Interviewer: How does an antibody grip a surface where acidic side chains lie beside prolines and greasy patches? That is the problem posed by this GyrI-like domain-containing protein from Bacteroidota.

Target: MANYKAVISENAEKPYAALRREVAQQEIPNEIPPLVDVLLNLLQEANIKPNGECFFRYISCSNDGQMVIEAGFPVEKVDLKSEIIQFGSFPEGKYLSVIHDGDYGNLIEAHKYLENYAKTNNLTLDESKTESGVVWGSRAEIYLTEPDLTPIEDWKTEVSFLLK

Starting Fv: VH: EVQLQQSGAELVKPGASVKLSCKASGYEFTDFRIYWVKQRPGQGPEWIGEIYFNYGTAKFNEKFKSKATLTVDKSSSTAYIQLSSLTSEDSAVYYCSSWHYKFRKNKFEYYWGQGTTLTVSS VL: DVVMTQTPKFLLVSAGDRVTITCKASQSASLSVAWYQQKPGQSPKLLIYYDFIRYTGVPDRFTGSGYGTDFTFTISAVQAEDLAVYFCQQKFNGRWTFGGGTKLEIK

Designer: It has to satisfy the charges while covering the nonpolar surface. Every structure and every gain, loss or tie here is computed, not measured. Numbering runs sequentially along each chain, with no antibody scheme.

Interviewer: Light-chain N93, in CDR-L3, hydrogen-bonds to the backbone of target A24 and, through its own backbone, to target E31. What happens to affinity with N93→F?

Designer: Predicted affinity falls sharply. No reliable pose emerges, but a bulky ring lacking the amide probably suits this polar spot poorly.

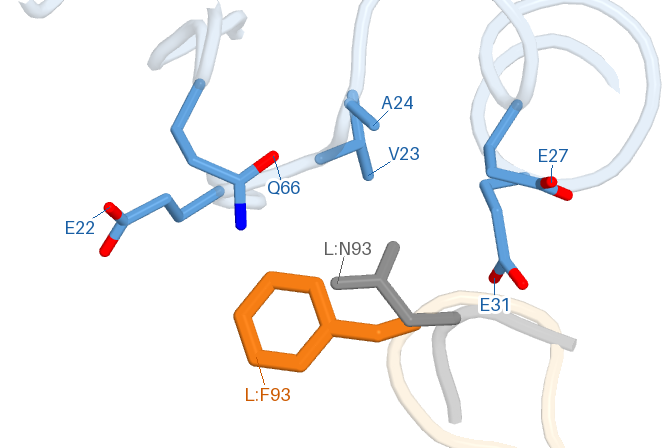
Light-chain N93→F near target A24 and E31, with the old side chain gray, the new one orange and target residues blue. Here and below, any dashes link polar atoms that lie close in one sampled model; the description keeps to bonds found in a majority of the models.

Interviewer: Light-chain F92 grazes target R21, E22 and E31. With F92→S plus N93→S next door, is binding tightened or loosened?

Designer: Loosened, by the look of the model. Neither serine holds a lasting contact. They may be too short, though the blame cannot be divided.

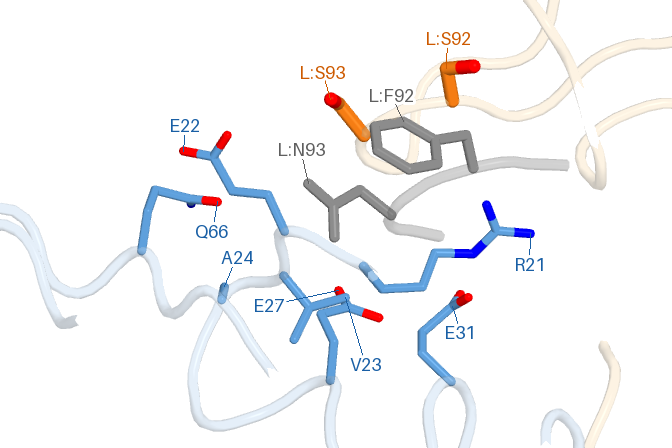
Light-chain F92→S and N93→S near target R21, A24 and E31.

Interviewer: Light-chain Y50, in CDR-L2, rests against target P34 and V38. Characterise the outcome of Y50→P.

Designer: Severely impaired binding is predicted, with no dependable pose. Proline removes the ring covering that helix and may distort the loop.

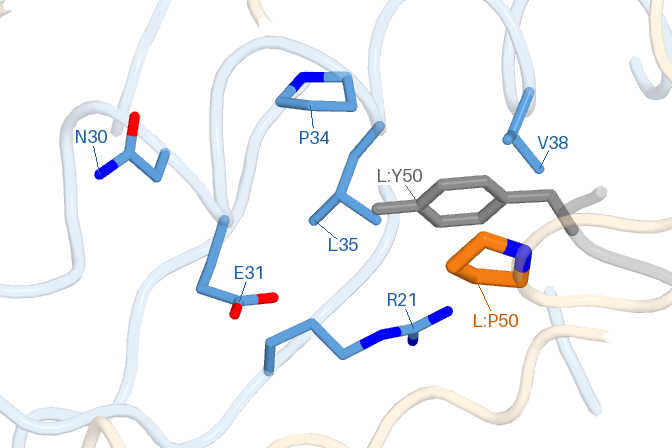
Light-chain Y50→P near target P34 and V38.

Interviewer: Heavy-chain N106, in CDR-H3, only brushes target D37. What affinity change is expected for N106→R?

Designer: An expected increase, making this the current lead. Arginine forms salt bridges with target D37, E146 and D148, so a long, positive side chain seems to suit this acidic cluster. Light-chain F92 also settles against target R21 and V23.

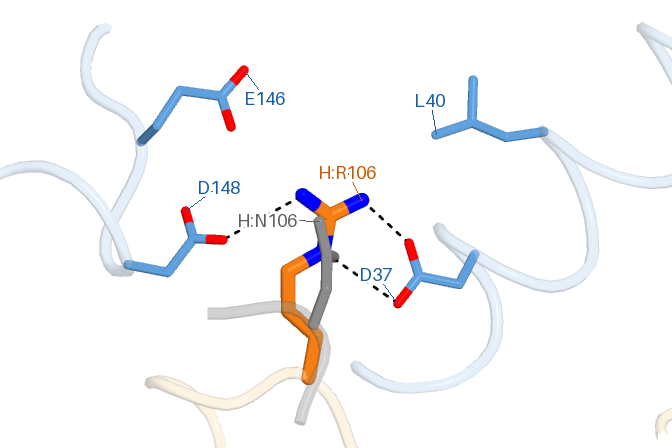
Heavy-chain N106→R near target D37, E146 and D148.

Interviewer: In the same loop, Y101 lies on target P33 and P34, while R104 skims the stretch around target P147 and W155. Does a candidate with heavy-chain Y101→Q and R104→M outperform the current lead?

Designer: No, it is predicted to underperform. Glutamine keeps only P34, methionine meets target C54 and P147, and heavy-chain R106 loses target D148. Reduced aromatic cover or lost positive charge could each be responsible.

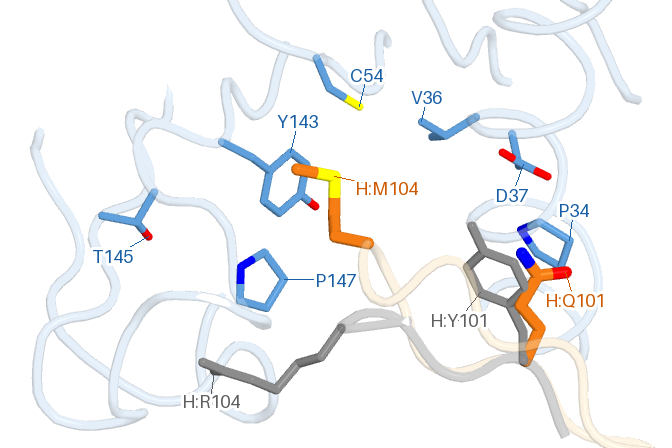
Heavy-chain Y101→Q and R104→M near target P34, C54 and P147, with the old binder laid onto the new pose.

Interviewer: Heavy-chain Y52, in CDR-H2, hydrogen-bonds to target E27, and R106 bridges the acidic cluster. What happens to affinity with Y52→N and R106→K?

Designer: Predicted affinity holds steady, so the lead stays. Asparagine has no stable contact, while lysine retains E146 and D148 but not D37. Light-chain K91 gains a salt bridge to target E31, perhaps compensating.

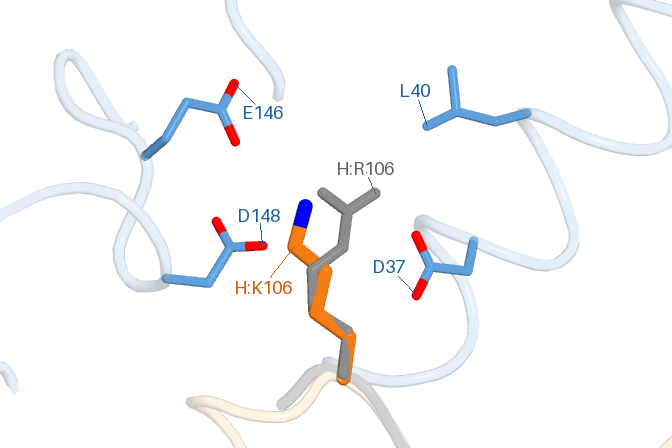
Heavy-chain R106→K near target D37, E146 and D148.

Interviewer: Light-chain L31, in CDR-L1, nestles among target L19, R21, V38 and I84, with a backbone hydrogen bond to R21. Does L31→F tighten or loosen binding?

Designer: It loosens it greatly in the model. Phenylalanine keeps most of those neighbours and adds target L35, yet heavy-chain R106 loses target D37 and D148. The larger ring may shift the whole antibody.

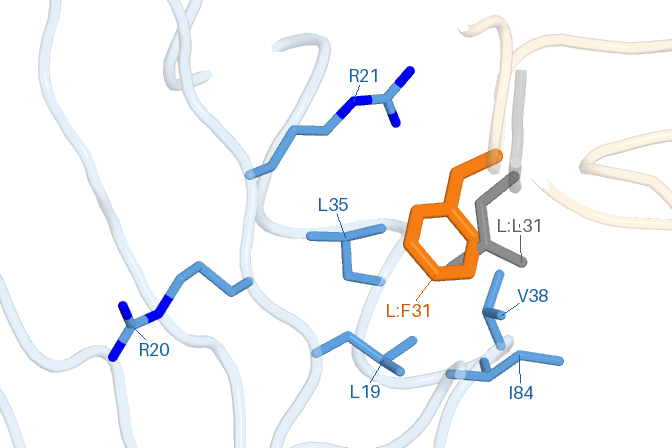
Light-chain L31→F near target L19, L35, V38 and I84.

Interviewer: Light-chain S30 also hydrogen-bonds to target R21 through its backbone. Characterise S30→Y combined with heavy-chain Y52→H, at the residue bonded to target E27.

Designer: Impaired binding is predicted. The new tyrosine keeps the backbone bond and reaches target I84, but histidine finds no steady partner, and heavy-chain R106 loses target D37. Either substitution could be the cause.

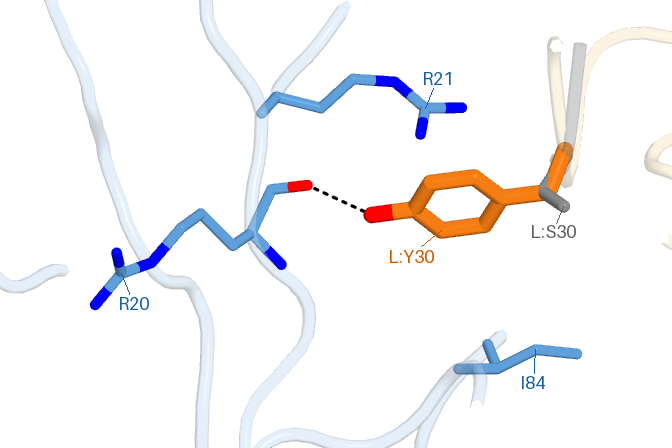
Light-chain S30→Y near target R21 and I84.

Interviewer: In the current lead, light-chain Y50 covers target P34, L35 and V38. What change is expected for Y50→W?

Designer: A predicted decrease. Tryptophan keeps those contacts and adds target R21, while light-chain S30 and F92 both lose R21. It may crowd its neighbours, and with proline also faring poorly, tyrosine seems well sized.

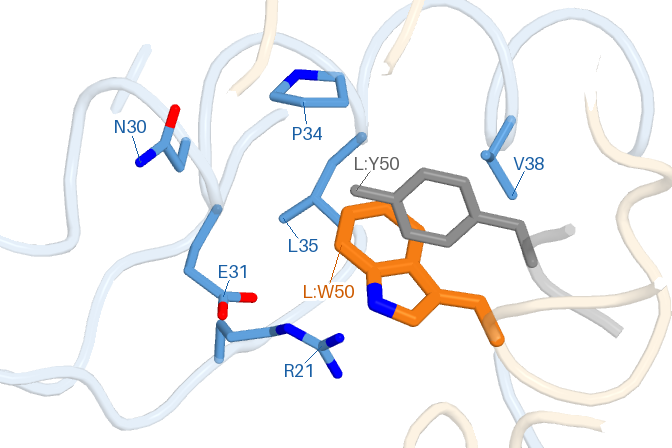
Light-chain Y50→W near target R21, P34, L35 and V38.

Interviewer: Heavy-chain R33, in CDR-H1, pairs with target E27 and bonds to the backbone of target Q26. Heavy-chain F103, in CDR-H3, now has no consistent contact. Does R33→H with F103→M outperform the current lead?

Designer: No, they are predicted to perform alike, and the lead stands. Histidine merely grazes target N30, while methionine meets target P33, Y104 and P147. Either the effects cancel or that salt bridge contributes little.

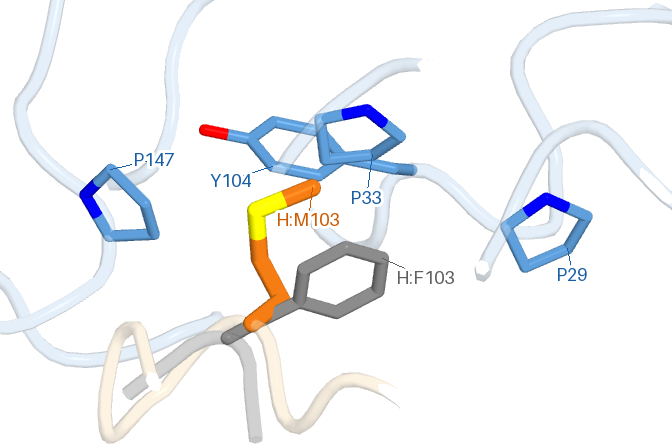
Heavy-chain F103→M near target P33, Y104 and P147.

Interviewer: Heavy-chain R33 therefore still holds target Q26 and E27, and heavy-chain Y55, in CDR-H2, has no regular partner. What happens to affinity with R33→E and Y55→E?

Designer: Predicted affinity rises, and this becomes the current lead. E33 and the backbone of heavy-chain W99 hydrogen-bond to target N30, while E55 lightly touches target Q26. Engaging N30 may help, but the W99 bond also appeared in the previous tie, and neither substitution is isolated.

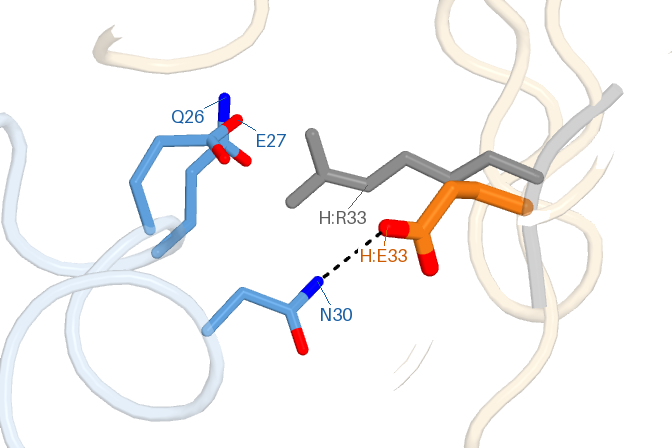
Heavy-chain R33→E near target Q26, E27 and N30.

Interviewer: Heavy-chain Y52 now leans on target Q26 while bonding to E27, and W99, in CDR-H3, has that backbone bond to N30. With Y52→S and W99→S, is binding tightened or loosened?

Designer: Loosened, going by the prediction. S52 has no lasting contact, S99 scarcely reaches N30, and heavy-chain E33 loses N30 too. Removing both rings plausibly leaves this region unsupported.

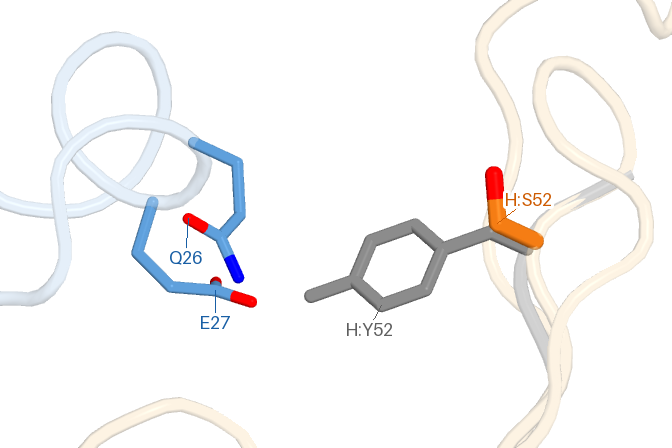
Heavy-chain Y52→S near target Q26 and E27.

Interviewer: Light-chain K91, in CDR-L3, makes glancing contact with target E31. Characterise the outcome of K91→Y.

Designer: Impaired binding, as modelled. Tyrosine only brushes target R21 and E31, while light-chain F92 loses V23 and E31, and S30 loses R21. Added bulk or lost positive charge near E31 may explain it.

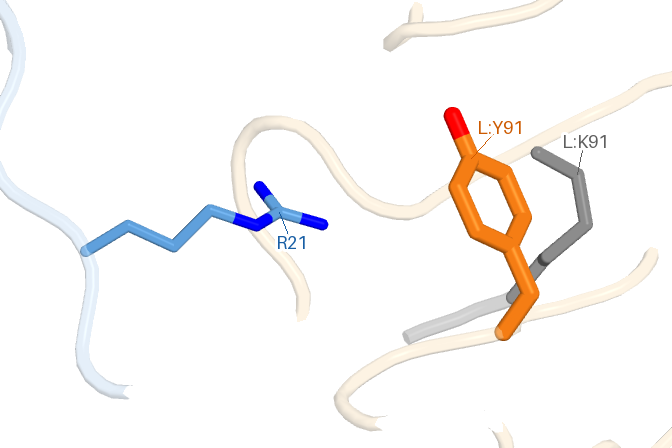
Light-chain K91→Y near target R21.

Interviewer: Heavy-chain Y52 still meets target Q26 and E27, and heavy-chain F103 now touches target P33. What change is expected for Y52→F with F103→V?

Designer: A predicted increase, so it takes the lead. F52 lies against Q26 and E27, valine meets target Y104 and P147, and heavy-chain T57 gains a hydrogen bond to Q26. The tyrosine hydroxyl seems dispensable, though the credit cannot be split.

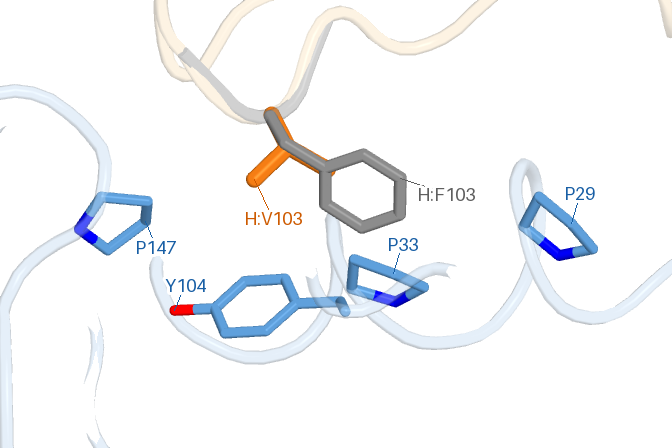
Heavy-chain F103→V near target P33, Y104 and P147.

Interviewer: Which design comes out best overall?

Designer: That one, predicted to bind far better than the start. It carries heavy-chain R33→E, Y52→F, Y55→E, F103→V and N106→R, with the light chain unchanged.

Final Fv: VH: EVQLQQSGAELVKPGASVKLSCKASGYEFTDFEIYWVKQRPGQGPEWIGEIFFNEGTAKFNEKFKSKATLTVDKSSSTAYIQLSSLTSEDSAVYYCSSWHYKVRKRKFEYYWGQGTTLTVSS VL: DVVMTQTPKFLLVSAGDRVTITCKASQSASLSVAWYQQKPGQSPKLLIYYDFIRYTGVPDRFTGSGYGTDFTFTISAVQAEDLAVYFCQQKFNGRWTFGGGTKLEIK

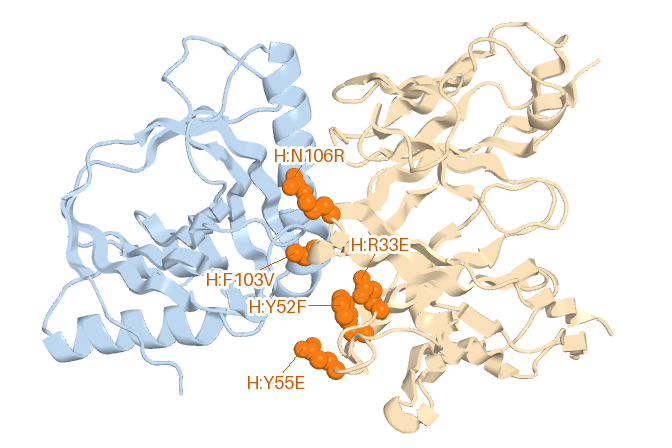
The final complex, with the target pale blue, the binder pale orange and side chains differing from the start as orange spheres.

Interviewer: What does this target want from a binder?

Designer: The predictions favor a long, positive side chain at heavy-chain 106, facing target D37 and D148, the only gain traced to a single substitution. They favor aromatic cover of the helix around target P34, from light-chain Y50 and heavy-chain Y101 and F108. Light-chain L31 suits the nonpolar patch at target L19, V38 and I84, and light-chain N93 suits the backbone of target A24.

More tentatively, since these came in paired substitutions, they favor a hydrogen-bond acceptor at heavy-chain 33 for target N30, phenylalanine at heavy-chain 52 beside target Q26 and E27, and a compact nonpolar residue at heavy-chain 103 against target Y104 and P147.

They disfavor bulkier rings at light-chain 31, 50, 91 and 93, proline at light-chain 50, and trimming pairs of contact residues to serine. An extra local contact is no gain in these models when it comes with losses across the rest of the interface.